Mutating an antibody Fv against AlpA

The target was AlpA, a putative DNA-binding transcriptional regulator from Actinomycetes, possibly just one domain of it: MESELLTPAELAAKLHKTAPALAQWRYRGMGPKFVKLGSGVRYRASDVEAWLDAQTRSQTGQVIPSV

The starting Fv paired these heavy chain (HC) and light chain (LC) variable domains: VH: EVQLVESGGGLVQPGGSLRLSCAASGFTFLGYSFHWVRQAPGKGLEWVASILVVLGSTSYADSVKGRFTISADTSKNTAYLQMNSLRAEDTAVYYCARSSWRKSIPTKLDYWGQGTLVTVSS VL: DIQMTQSPSSLSASVGDRVTITCRASQSISSYLAWYQQKPGKAPKLLIYSASSLQSGVPSRFSGSRSGTDFTLTISSLQPEDFATYYCQQSYSDPFTFGQGTKVEIK

Predicted starting complex, target first:
Amino acid sequence: MESELLTPAELAAKLHKTAPALAQWRYRGMGPKFVKLGSGVRYRASDVEAWLDAQTRSQTGQVIPSV
Amino acid sequence: EVQLVESGGGLVQPGGSLRLSCAASGFTFLGYSFHWVRQAPGKGLEWVASILVVLGSTSYADSVKGRFTISADTSKNTAYLQMNSLRAEDTAVYYCARSSWRKSIPTKLDYWGQGTLVTVSS
Amino acid sequence: DIQMTQSPSSLSASVGDRVTITCRASQSISSYLAWYQQKPGKAPKLLIYSASSLQSGVPSRFSGSRSGTDFTLTISSLQPEDFATYYCQQSYSDPFTFGQGTKVEIK
């Protein structure tokens, strides 16, 4: 039973992004699914993993440039 | 069997460049982040840079921003550290380590290579 | 930046002793702390992740705990092979800082 919730800061660290970058994703309808809890945002760990799995299929065989 | 093998270290003059390689085998490369951690002689561990391969997203320690670039090549299962404008304080053993994204939220560096020595000296 | 302060910097202990090493974070890092062991001339080895979870293959005499921003690595009965330097690392936010290390010497 996977129920762990991540704050934007926690997820940003895991993805090597910033919390503002994740906020931009949410505004544009991109990135992992999220839930609203009062005034905050949370990410379910299972939804993040599913989203990364989807990115894996689009990245196979590519040279990955640094940002 | 999981393996990480660093290479590309050596002696270089200040201002010079080196490219380190971390060749990975025994696991699915895209399922991991790769990290460079260095240790100056007689000193502690210092995180340098990380890449989440599937996204190509990167992060850097302030001491190396603008000089070092981490990258990955999925066709070769290899992560790289391009080091430019090297300084004496960059002298260290450079380790490559991995972390899985799956089933673990806190990053853990569960496998490390043997390290490769970079010496920056006149 | 999150600073990780380890204490003590070094210690000497006898085989069979209980040894504790502490690591304090300069701010909350949740349970996003790992402990590593490094022997001379070798790469670090993961012992504990998520503050208290034992890595596969690590002896059960090693344990980790958290109280707020204070984290503790405990070796319940020190063995000769536990002579090493120990590091904590936070993975809460970049830069992903290490503690300065604790050298454990066997008398």

Numbering runs sequentially along each chain, and residues without an HC or LC label belong to the target. All structures and changes in binding described here were predicted, and none was measured.

The site was largely helical. HC CDR-H2 lay against Leu15, Trp51, Leu52 and Gln55, and reached the loop carrying His16 and Lys17. In CDR-H3, HC Trp101 packed against Leu52, while HC Arg102 formed salt bridges with Glu49 and Asp53. The light chain covered Glu10, Ala13 and His16.

The first variant changed HC leucine 52 to phenylalanine, HC valine 53 to proline, HC isoleucine 105 to serine and LC aspartate 94 to histidine. Predicted affinity rose. HC Phe52 extended the leucine's contact with Leu15 to His16 and Leu52. LC His94, replacing a residue with no stable contact, packed against Ala13 and His16 and hydrogen bonded to both, to Ala13 through its backbone. HC Pro53 grazed Gln59, and HC Ser105 kept a backbone hydrogen bond to Lys14. The two new rings plausibly helped, though neither was tested alone. All four mutations were carried forward in the best design so far.

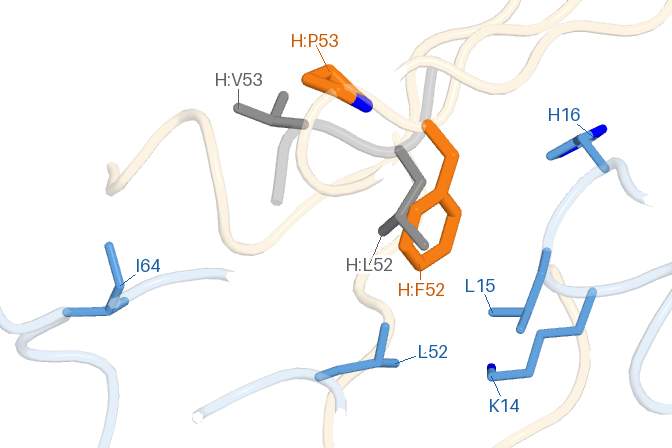
HC leucine 52 to phenylalanine and valine 53 to proline, with old side chains gray, new ones orange, and target residues including Leu15, His16 and Leu52 blue. Only one of the repeated predictions is pictured each time, with dashes for its possible hydrogen bonds; the text counts only contacts that most of the models share.

The next variant combined HC serine 57 to glycine, HC arginine 102 to serine, HC serine 104 to arginine and LC serine 30 to tryptophan. Predicted binding was far weaker. No reliable pose emerged, but serine could not have kept the salt bridges of HC Arg102, and glycine removed a side chain that had hydrogen bonded to the Leu15 backbone.

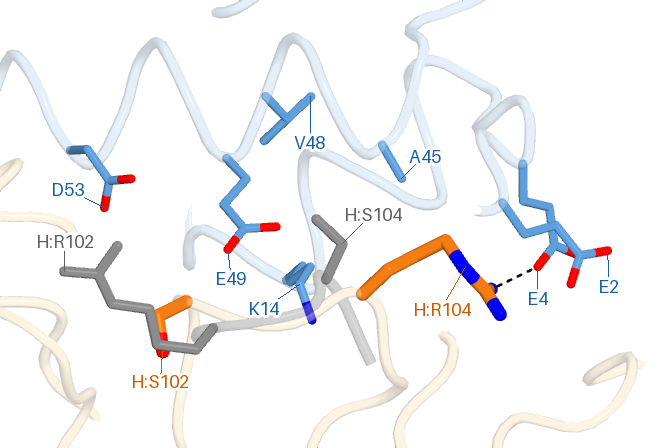
HC serine 104 to arginine and arginine 102 to serine, with Ala45, Glu49 and Asp53.

Changing HC phenylalanine 52 to asparagine, HC valine 54 to leucine, HC threonine 107 to asparagine and LC histidine 94 to leucine was predicted to impair binding severely. The complex could not be modelled with confidence. Both rings beside His16 were gone, and leucine's side chain cannot form the hydrogen bonds that LC His94 had made.

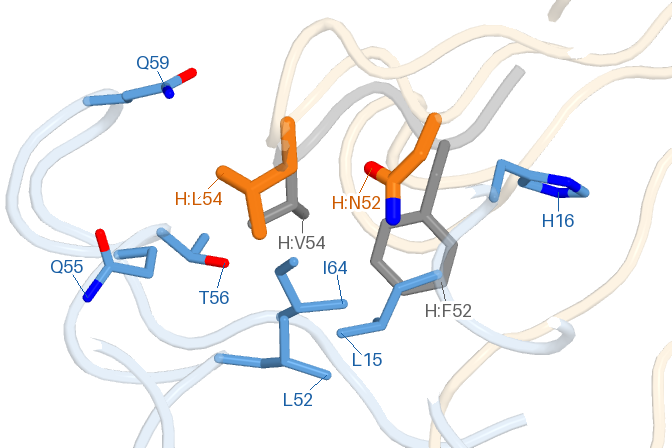
HC valine 54 to leucine and phenylalanine 52 to asparagine, with Leu15, His16 and Gln55.

With HC threonine 58 to alanine, HC threonine 107 to glycine, LC tyrosine 32 to serine and LC tyrosine 92 to phenylalanine, predicted affinity fell. LC Phe92 still packed against Glu10, but the short LC Ser32 no longer reached it. The pose moved, and HC Ser104 lost its hydrogen bond to the Ala45 backbone. New HC framework contacts evidently did not compensate.

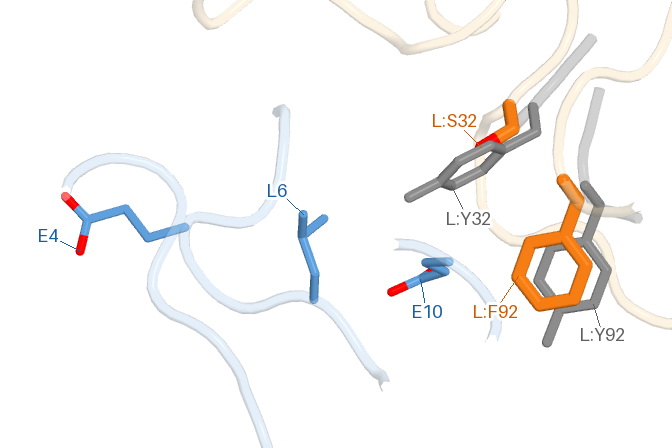
LC tyrosine 92 to phenylalanine and tyrosine 32 to serine, with Glu4, Leu6 and Glu10.

Another variant carried HC phenylalanine 52 to aspartate, HC serine 57 to threonine, LC tyrosine 32 to isoleucine and LC tyrosine 92 to phenylalanine. Predicted affinity dropped steeply, and the pose was uncertain. A charge where HC Phe52 had met Leu15 and Leu52 was one likely cost, since burying a carboxylate among nonpolar groups is unfavorable.

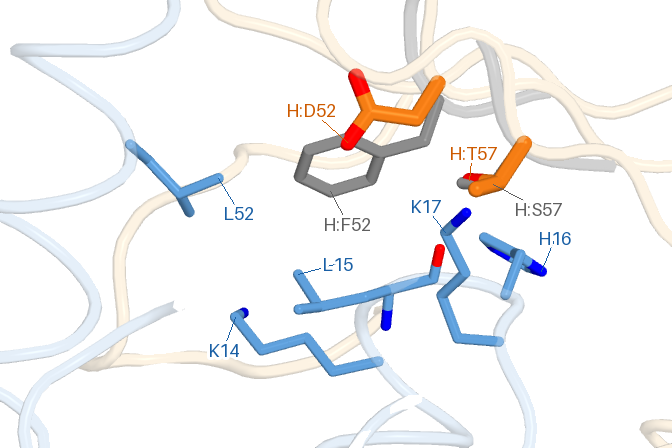
HC phenylalanine 52 to aspartate and serine 57 to threonine, laid onto the earlier design's pose, with Leu15, His16 and Leu52.

HC serine 59 to leucine, HC serine 104 to tyrosine, LC tyrosine 32 to leucine and LC phenylalanine 96 to leucine together made predicted binding much weaker. HC Leu59 gave up a hydrogen bond to His16, and LC Leu96 lost the ring's contacts with Ala13 and His16. HC Tyr104 reached Glu4 but no longer hydrogen bonded to Ala45, and the pose shifted. The poorer fit around His16 may have contributed.

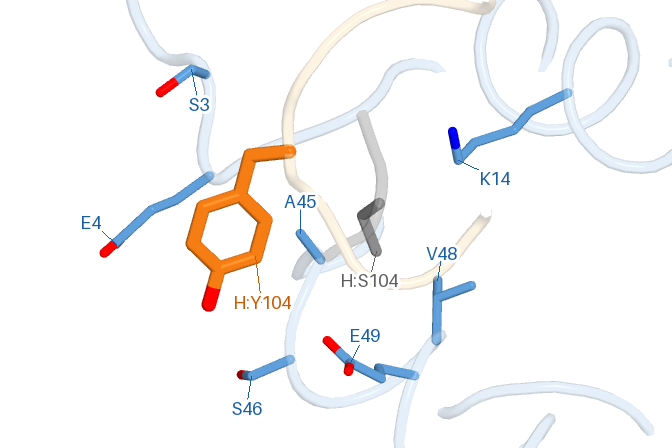
HC serine 104 to tyrosine, with Glu4, Ala45 and Glu49.

Next came HC leucine 30 to phenylalanine, HC serine 50 to phenylalanine, HC serine 105 to histidine and LC tyrosine 92 to asparagine. Predicted affinity fell sharply. With no dependable pose, crowding was only a possibility: rings had replaced small serines lying against His16 and Lys14.

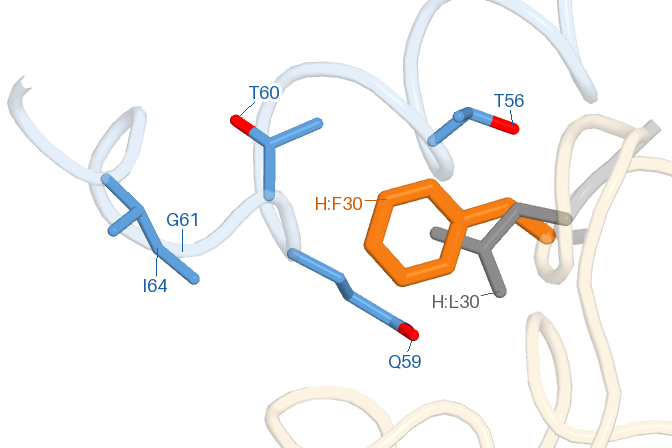
HC leucine 30 to phenylalanine, with Thr56, Thr60 and Ile64.

A variant with HC serine 104 to glycine, HC threonine 107 to leucine, LC histidine 94 to asparagine and LC phenylalanine 96 to tryptophan was predicted to bind far more weakly. LC Asn94 only brushed Ala13 and His16, without the histidine's hydrogen bonds, and LC Trp96 kept His16 but lost Ala13. In the altered pose, HC Arg102 also lost its salt bridge to Glu49. These losses may have outweighed new contacts from HC Gly104 to Glu49 and HC Leu107 to Lys14.

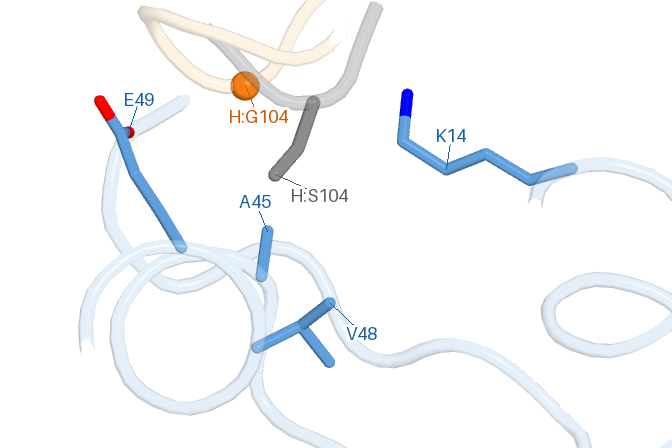
HC serine 104 to glycine, with Lys14, Ala45 and Glu49.

The single mutation HC serine 104 to asparagine was predicted to improve binding. Serine had hydrogen bonded to the Ala45 backbone. Asparagine still packed against Ala45, but now touched and hydrogen bonded to Glu4, suggesting that its longer, neutral amide suited this acidic loop. LC Tyr32 also gained a hydrogen bond to Glu10, while CDR-H1 lost some packing. The mutation was kept, making this the best design so far.

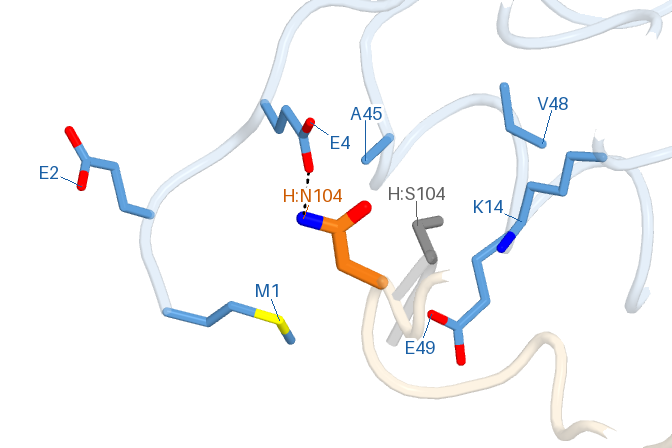
HC serine 104 to asparagine, with Glu2, Glu4 and Ala45.

On that background, HC leucine 30 to tyrosine, HC phenylalanine 52 to leucine, HC leucine 55 to proline and HC proline 106 to alanine greatly lowered predicted affinity. HC Leu52 barely reached the phenylalanine's three partners. HC Pro55 kept Trp51 but lost Leu15, Leu52 and Gln55, and HC Ser59 no longer hydrogen bonded to His16. Thinner coverage of the hydrophobic patch was a likely contributor.

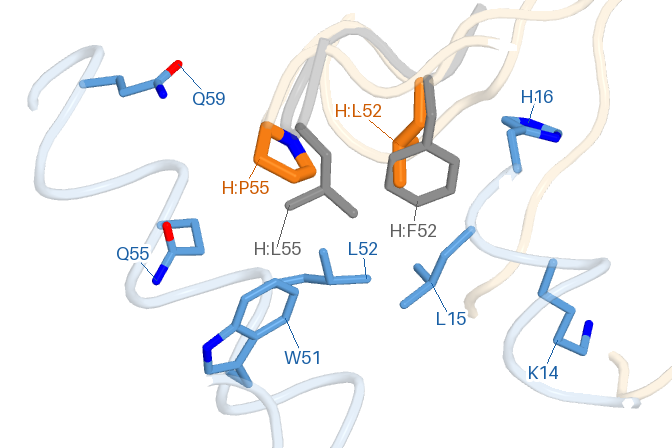
HC leucine 55 to proline and phenylalanine 52 to leucine, with Leu15, Trp51 and Leu52.

A further variant joined HC phenylalanine 52 to asparagine, HC proline 53 to alanine, HC valine 54 to leucine and HC threonine 107 to histidine. Predicted binding weakened drastically, with no trustworthy pose. Losing the ring over Leu15 may again have mattered, as may replacing the rigid HC Pro53, whose backbone had hydrogen bonded to Gln59.

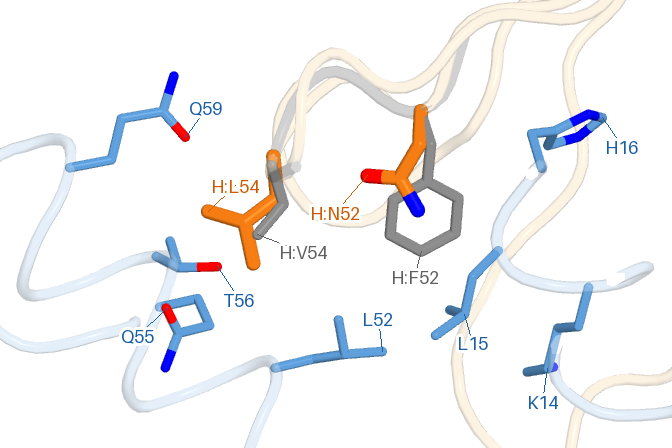
HC valine 54 to leucine and phenylalanine 52 to asparagine, laid onto the earlier design's pose, with Leu15, His16 and Gln55.

HC leucine 30 to tyrosine was then tried alone, and predicted affinity fell a long way. Tyrosine kept the leucine's contact with Thr56 and added a hydrogen bond to Gln59, while the bond between LC Tyr32 and Glu10 disappeared. The contacts did not readily explain so large a decline.

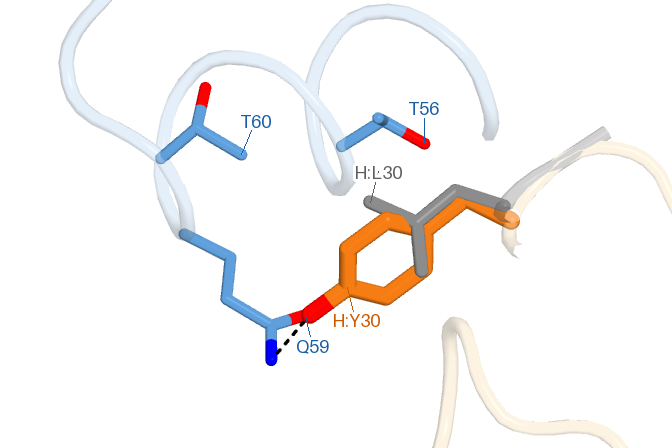
HC leucine 30 to tyrosine, with Thr56, Gln59 and Thr60.

LC tyrosine 32 to asparagine left predicted binding much weaker. Tyrosine had both packed against Glu10 and hydrogen bonded to it, whereas asparagine scarcely reached it and the pose moved. Polarity alone seemed insufficient without the ring's length and surface.

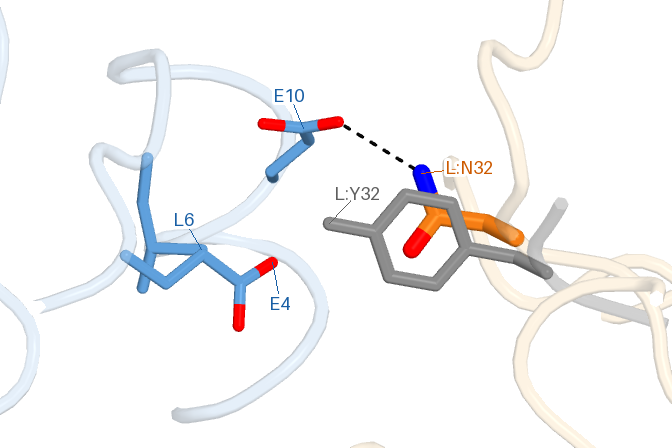
LC tyrosine 32 to asparagine, with Glu4, Leu6 and Glu10.

HC arginine 102 to leucine was predicted to impair binding greatly. No convincing pose was found. Arginine had formed a salt bridge with Asp53, which neither leucine nor the earlier serine could supply, so this acidic helix face probably favored a positive charge.

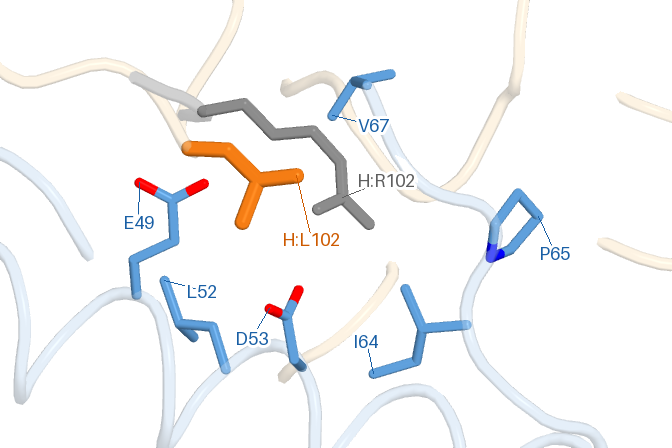
HC arginine 102 to leucine, laid onto the earlier design's pose, with Glu49, Leu52 and Asp53.

With LC tyrosine 92 to arginine, predicted affinity fell. Tyrosine had only skimmed Glu10 and Ala13, whereas arginine formed a salt bridge with Glu10. Elsewhere, HC Leu55 lost contact with Gln55. The cause was unclear, though a salt bridge does not always repay the cost of stripping water from its charges.

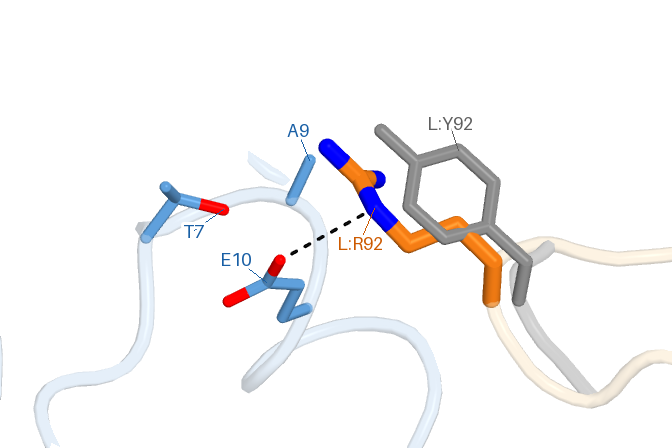
LC tyrosine 92 to arginine, with Thr7, Ala9 and Glu10.

The best design overall carried HC Phe52, Pro53, Asn104 and Ser105, and LC His94. Its predicted binding was far stronger than that of the starting Fv, with moderate confidence in the modelled interface.

Its sequences were: VH: EVQLVESGGGLVQPGGSLRLSCAASGFTFLGYSFHWVRQAPGKGLEWVASIFPVLGSTSYADSVKGRFTISADTSKNTAYLQMNSLRAEDTAVYYCARSSWRKNSPTKLDYWGQGTLVTVSS VL: DIQMTQSPSSLSASVGDRVTITCRASQSISSYLAWYQQKPGKAPKLLIYSASSLQSGVPSRFSGSRSGTDFTLTISSLQPEDFATYYCQQSYSHPFTFGQGTKVEIK

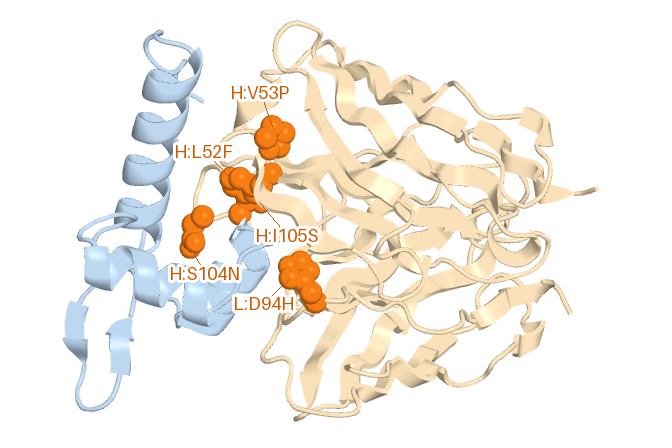
The whole final complex, with the target pale blue, the binder pale orange and side chains that differ from the start as orange spheres.

For this target, the predictions favored large nonpolar side chains over Leu15, Trp51 and Leu52, supplied by HC Phe52, Leu55 and Trp101. Around Ala13 and His16, they favored rings and hydrogen bonding groups: LC His94 and Phe96, with small serines at HC 50, 57 and 59. Those preferences came from contacts and combined mutations. Single mutations gave more direct support for an amide at HC 104 facing Glu4, an arginine at HC 102 facing Asp53, and a tyrosine at LC 32 facing Glu10.

The predictions argued against shrinking LC Tyr32, removing the charge at HC 102, or placing tyrosine at HC 30 or arginine at LC 92, even though those last two added polar contacts. Smaller or polar residues at HC 52 also looked worth avoiding, although they were only tried alongside other mutations.